Designing a nanobody against a biotin carboxyl carrier protein

The binder covers a patch of strands and adjoining loops on the biotin carboxyl carrier protein of Klebsiella pneumoniae acetyl-CoA carboxylase, a surface mixing acidic, amide and hydrophobic side chains. All structures and binding outcomes here are computed estimates, and none has been measured.

Target: VLIRNMTYAAPEATDVAGDGKIRAPMDGAVVNILVNEGDQVVKGQTLLILEAMKIQQQIKSELDGVVAEILGQQGQQVKKRQMLFSIQI

Starting nanobody: QVQLQESGGGLVQAGGSLRLSCAASGSDGSITSMGWYRQAPGKEREFVATIYRVEIPEYADSVKGRFTISRDNAKNTVYLQMNSLKPEDTAVYYCAVRERLSSGYFLVYEYWGQGTQVTVSS

Backbone model:
């Protein structure tokens, strides 16, 4: 039972464009989260700032929609492909 | 740790309805999504529906228009209303939830129920 409740790295996203699952493009630290669950966002809107190799990067929405789920937290270390947001139409 | 209590399965004739429930308790953080997967004999487990804390649903194409997912955030309970059931909906239905902890190292956990049988006779 406990084995079934493991935290695991998110798998690579499907090839379907605009599935709304926003993942870290690389290992890094979450500096800021700029949105809340329930917020309307547009394609290209910055959702989160990620610091990798002392360079800050903007993580942006890939579609217009609502922030349905936030899985990242300020100060968190994240792995490449780790899911950070779910954006739903 | 989260514990899941599933209920509502059974046997029903085609065209009938069933309502599944799954209550999550024991969370040390927040339950960010709750949903259902199903597995028919000889097939891989497949996504059915999920609902997020902001009550926005997501459905597999095969169930859109027939199934309705909802949640009661005060009770951390998810419901799946299954209408217009077909024999191909026969499967074990697994409740699945995602927990996000709010302190310490940031952890996301997934929890799975033991499953409940839904059988749709023709």
């Amino acid at each position: 039972v406990l084995i079934r409740n493991m935290t695991y790295a998110a798998p690579e996203a499907t090839d379907v464009a605009g599935d709304g699952k926003i993942r870290a493009p690389m290992d890094g630290a979450v500096v800021n989260i700029l949105v809340n669950e329930g917020d309307q966002v547009v394609k290209g809107q910055t959702l989160l700032i990620l610091e990798a190799m002392k360079i800050q990067q903007q993580i942006k929405s890939e579609l217009d929609g609502v922030v349905a789920e936030i899985l990242g937290q300020q100060g968190q270390q994240v792995k490449k492909r780790q899911m950070l947001f779910s954006i739903q139409i | 740790q989260v514990q899941l209590q599933e209920s509502g399965g059974g046997l029903v004739q085609a065209g009938g309805s069933l309502r599944l429930s799954c209550a999550a308790s024991g969370s040390d953080g927040s339950i960010t999504s709750m949903g259902w997967y199903r597995q028919a004999p000889g097939k891989e487990r497949e996504f059915v529906a999920t609902i997020y804390r902001v009550e926005i649903p997501e459905y597999a194409d095969s169930v859109k228009g027939r199934f309705t997912i909802s949640r009661d955030n005060a009770k951390n309970t998810v419901y799946l209303q299954m209408n217009s059931l077909k024999p191909e909906d026969t499967a074990v239905y697994y409740c699945a939830v995602r927990e996000r902890l709010s302190s310490g190292y940031f952890l996301v956990y997934e929890y799975w129920g033991q499953g409940t049988q839904v059988t749709v006779s023709s």

Numbering is sequential along each chain, rather than by an antibody scheme. Residues belong to the binder unless marked as the target's. Initially, CDR1 and CDR3 meet target E69 and L71, while CDR2 lies over target E37, A68 and Q88. Each design modifies the template, meaning the best design so far, and is compared with it.

1. The changes are Y52R and E58L in CDR2 and Y109W in CDR3. Y52 rests against target A68, E69, S86 and Q88 and hydrogen-bonds to target K21 and S86. E58 pairs with target K21, and Y109 has no regular partner. Predicted binding is much weaker than the template's. No reliable pose emerges, perhaps because the ring is lost and a positive charge now faces the target's lysine.

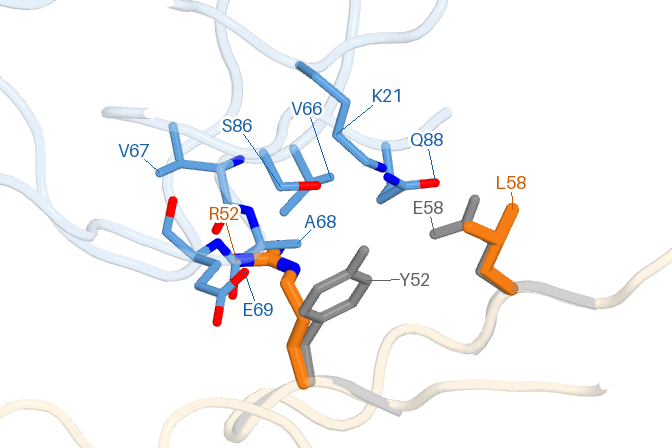
Y52R and E58L near target K21, A68 and E69, with old side chains gray, new ones orange and target residues blue. Throughout, dashed lines are the polar contacts of just the one model drawn; a bond that most other predictions lack is treated as absent in the text.

2. S103G, G104P and Y105E replace CDR3 residues that make no lasting contact. Affinity will probably increase, and this design becomes the template. The pose shifts, and backbone hydrogen bonds link G103 and E105 to target Q76, P104 to target Q77, and L101 to target Q73. Flexible glycine beside rigid proline may shape the loop to fit this strand, though no single change can be credited.

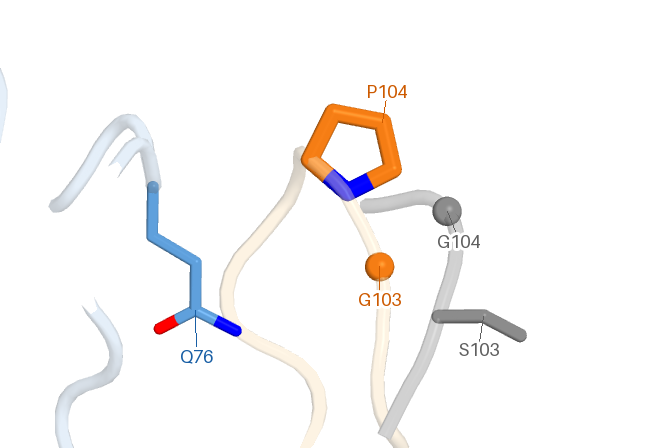
S103G and G104P beside target Q76.

3. P104R and E105R replace the residues whose backbones bond to target Q77 and Q76. The variant is predicted to bind less strongly than the template. The pose moves and neither arginine finds a partner, suggesting that the loop no longer presents its backbone to the strand.

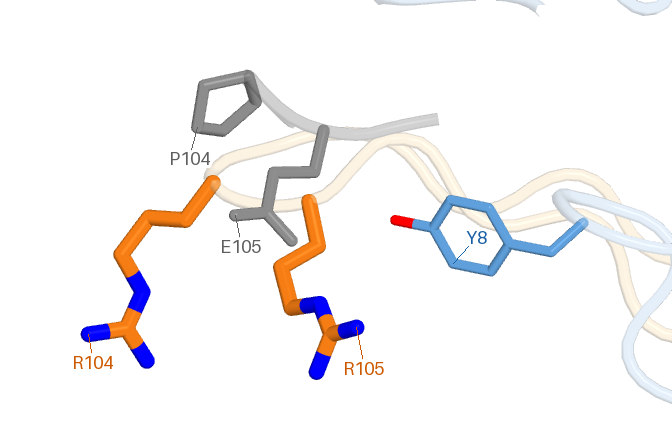
P104R and E105R, with target Y8.

4. Next come I56V in CDR2 and R98E and E110K in CDR3. I56 lies against target V66 and Q88, and E110 against target M6. R98 contacts target L71 and forms a salt bridge with target E69. In this model, the changes appear to leave the binder far worse at binding. It has no dependable placement. Repulsion between E98 and target E69 is a likely contributor.

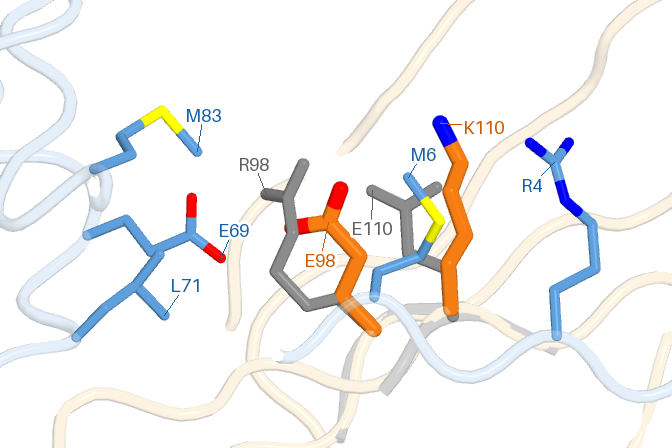
R98E and E110K near target M6, E69 and L71.

5. R100V, S102T and Y109R all fall in CDR3. R100 bonds to the backbone of target I70 and lies along target L71 and Q73. S102 grazes target Q73, and Y109 target M6 and T7. On this prediction, binding would be about the same, so the template stays. V100 makes only faint contact, but new hydrogen bonds from S33 to target E69 and E58 to target Q88 may compensate.

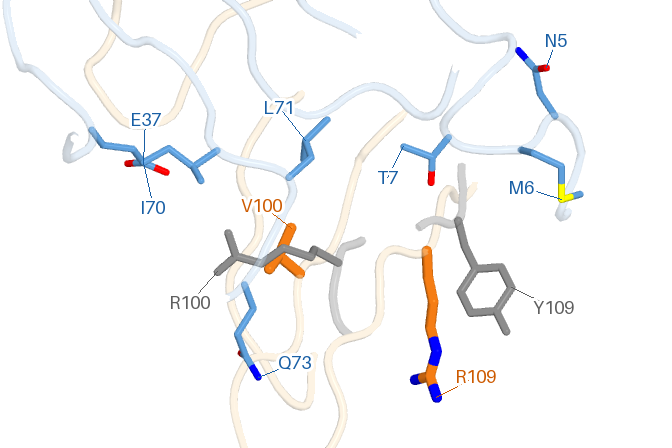
R100V and Y109R near target M6, I70, L71 and Q73.

6. L101Y, G103H and E105T alter residues with backbone bonds to target Q73 (L101) and Q76 (G103 and E105). The computed association is much weaker than the template's. All the replacements lose touch with the target, and F106 leaves target V78. Bulkier or branched side chains may disfavor the loop shape that these bonds require.

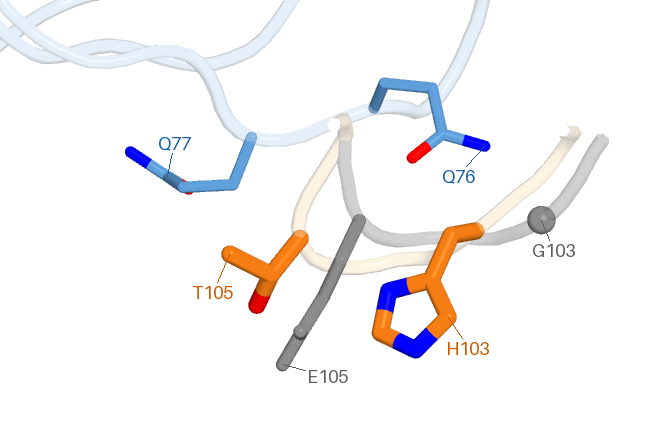
G103H and E105T near target Q76 and Q77.

7. F106W and Y109A modify CDR3. F106 sits against target L71, G72, V78 and Q82 and pairs backbones with target Q77, while Y109 brushes target M6 and T7. Affinity is expected to fall sharply. The pose shifts, W106 moves to target Q73 and Q76, and G103 and P104 lose their backbone bonds. Tryptophan may be too large for the site, although Y109A could contribute.

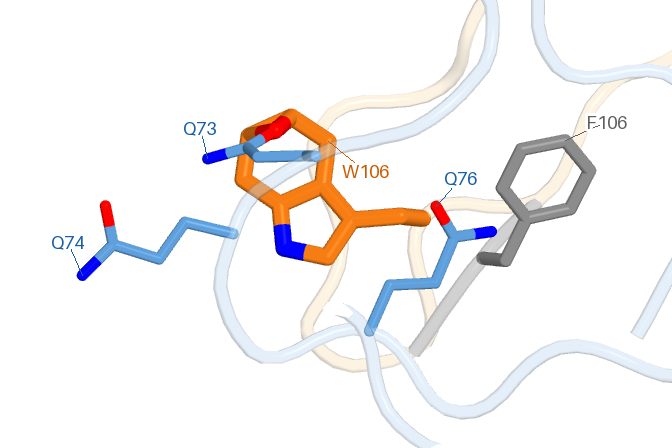
F106W near target Q73, Q74 and Q76.

8. F106L alone replaces the ring lying against target L71, G72, V78 and Q82. The variant is predicted to bind more strongly and becomes the template. Leucine keeps those contacts and the backbone pairing with target Q77, reaches target Q76, and adds a backbone bond to target Q82. A smaller hydrophobic side chain probably lets the loop settle closer.

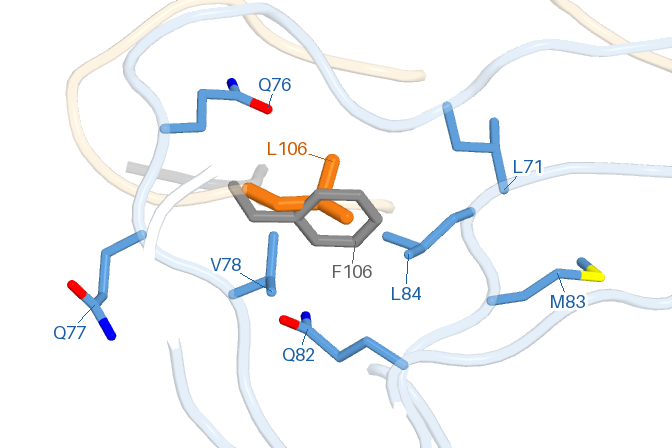
L106, from the change F106L, among target L71, Q77, V78 and Q82.

9. S33R changes a CDR1 residue that skims target E69, and L107E a CDR3 residue with no regular partner. The modelled binder appears better at binding, and both changes are kept. R33 only grazes target P11 and E69, and E107 stays free. L101 and S102 gain hydrogen bonds to target Q76 and Q73 respectively, while Y52 and E58 release target K21. Any benefit seems indirect.

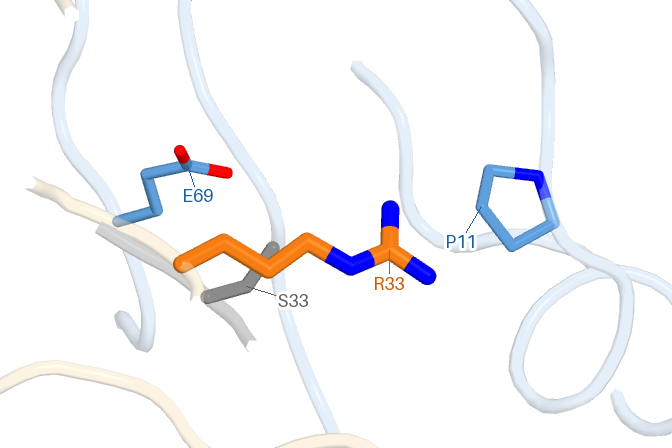
S33R near target P11 and E69.

10. V54F enlarges a CDR2 residue touching target E37, G38 and A68. E107K and Y109F accompany it at CDR3 positions without lasting contacts. On this prediction, binding would be weaker. F54 loses target A68 and Y52 loses target S86, so the larger ring may seat CDR2 less well. K107 and F109 remain unengaged.

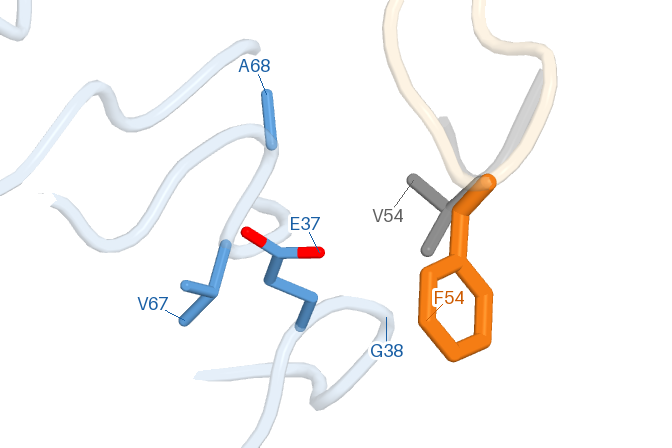
V54F near target E37, G38 and A68.

11. R33K, P57T and Y109E span all the CDRs. R33 lightly touches target P11 and E69, while P57 and Y109 have no regular partners. Predicted binding is stronger than the template's, and this design takes its place. K33 brushes target E69, E109 brushes target T7, and T57 stays free. These contacts do not explain the gain.

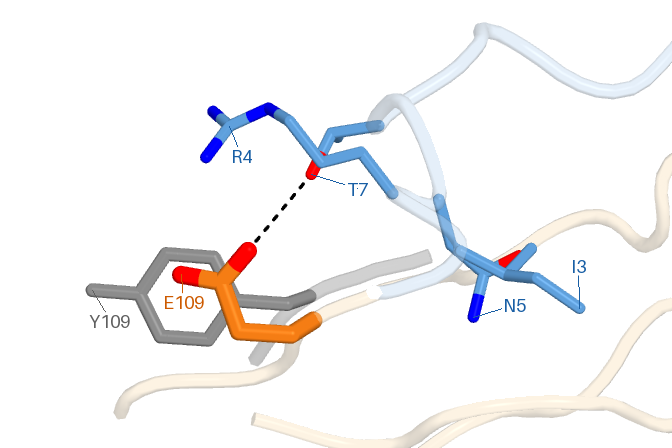
Y109E near target R4, N5 and T7.

12. T32I replaces a CDR1 residue that hydrogen-bonds to target E69 and lies against target E69 and L71. Y111E replaces a CDR3 residue grazing target N5. Affinity will probably decrease greatly. I32 keeps the packing but lacks a hydroxyl for the bond, which may explain the loss. The pose also shifts, E111 makes no contact, and L101 releases target Q73.

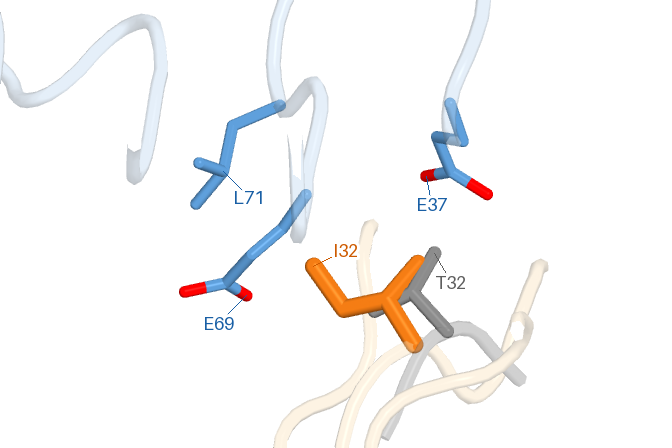
T32I near target E69 and L71.

13. S102P alone changes a CDR3 residue in light contact with target Q73 and Q76. The variant is predicted to bind about as strongly as the template, which is retained. Proline still skims target Q73, suggesting that this peripheral position tolerates a rigid residue.

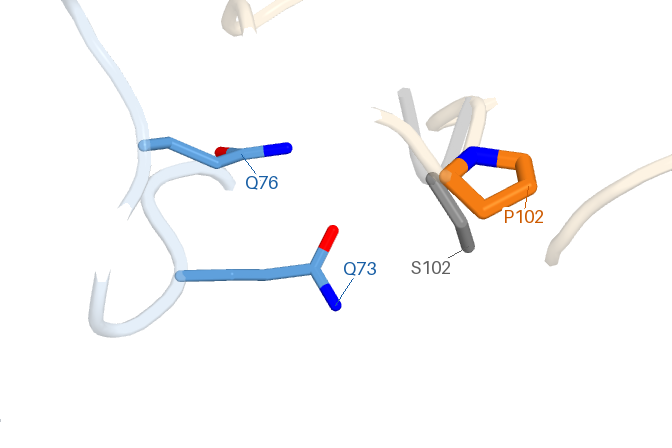
S102P near target Q73 and Q76.

14. Y52H is combined with Y111D. Y52 covers target A68, E69 and Q88 and hydrogen-bonds to the last, while Y111 grazes target N5. In this model, the binder appears worse at binding. D111 gains a hydrogen bond to target N5, but H52 retains only target A68. Histidine is probably too short to span the patch.

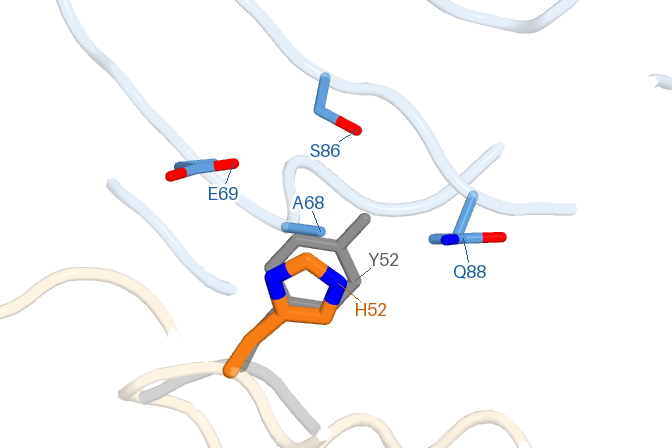
Y52H near target A68, E69 and Q88.

15. E58S, R98Y and P104A replace, respectively, a hydrogen-bond partner of target Q88, the salt-bridge partner of target E69, and a backbone partner of target Q77. On this prediction, binding would be far weaker. No trustworthy pose is found. As in design 4, losing R98 is a plausible cause, but it is not isolated.

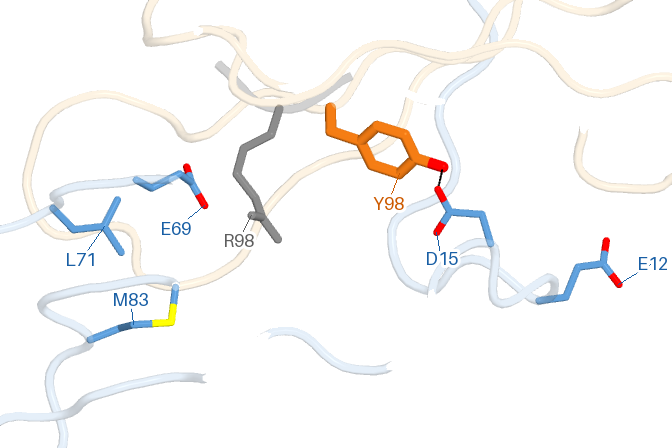
R98Y near target E69, L71 and M83.

16. The changes are Y52P, R53L and V108I. In CDR2, Y52 spans target A68, E69 and Q88, and R53 forms a salt bridge with target E37. In CDR3, V108 rests on target L71. Predicted binding is much weaker than the template's. The complex cannot be placed reliably, probably because CDR2 loses both its aromatic ring and its salt bridge.

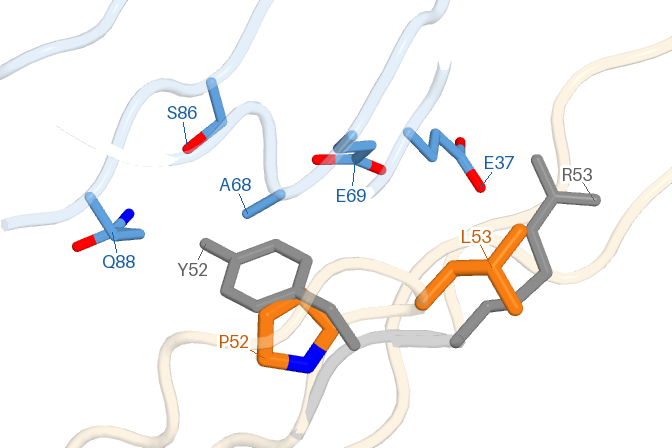
Y52P and R53L near target E37, A68 and Q88.

Design 11 is the best overall, with a confidently modelled interface and much stronger predicted binding than the start. It carries S33K, P57T, S103G, G104P, Y105E, F106L, L107E and Y109E.

Final nanobody: QVQLQESGGGLVQAGGSLRLSCAASGSDGSITKMGWYRQAPGKEREFVATIYRVEITEYADSVKGRFTISRDNAKNTVYLQMNSLKPEDTAVYYCAVRERLSGPELEVEEYWGQGTQVTVSS

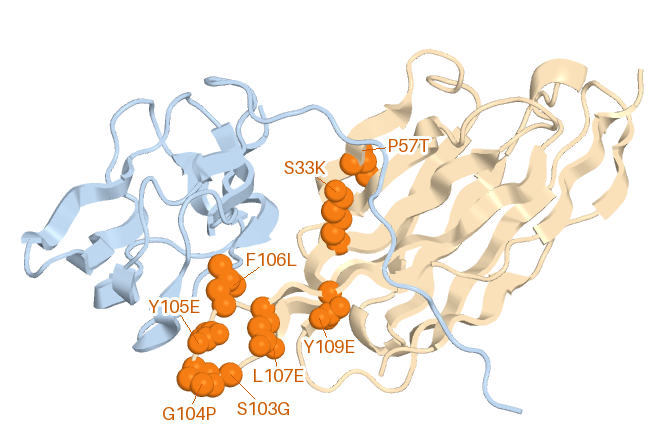
The final complex, with the target pale blue, the binder pale orange and side chains that differ from the start as orange spheres.

The predictions favor a binder that meets target E69 with an arginine at 98 and a hydroxyl at 32, target E37 with an arginine at 53, and target A68 and Q88 with a tyrosine at 52. These preferences are inferred from combined changes. In CDR3, they favor glycine, proline and glutamate at 103 to 105, in a loop that offers its backbone to target Q73, Q76 and Q77. The clearest single preference is leucine over phenylalanine at 106, against target L71 and V78, while position 102 is tolerant. The predictions argue against an acid at 98, large rings at 54 or 106, and replacements that disturb the CDR3 backbone bonds.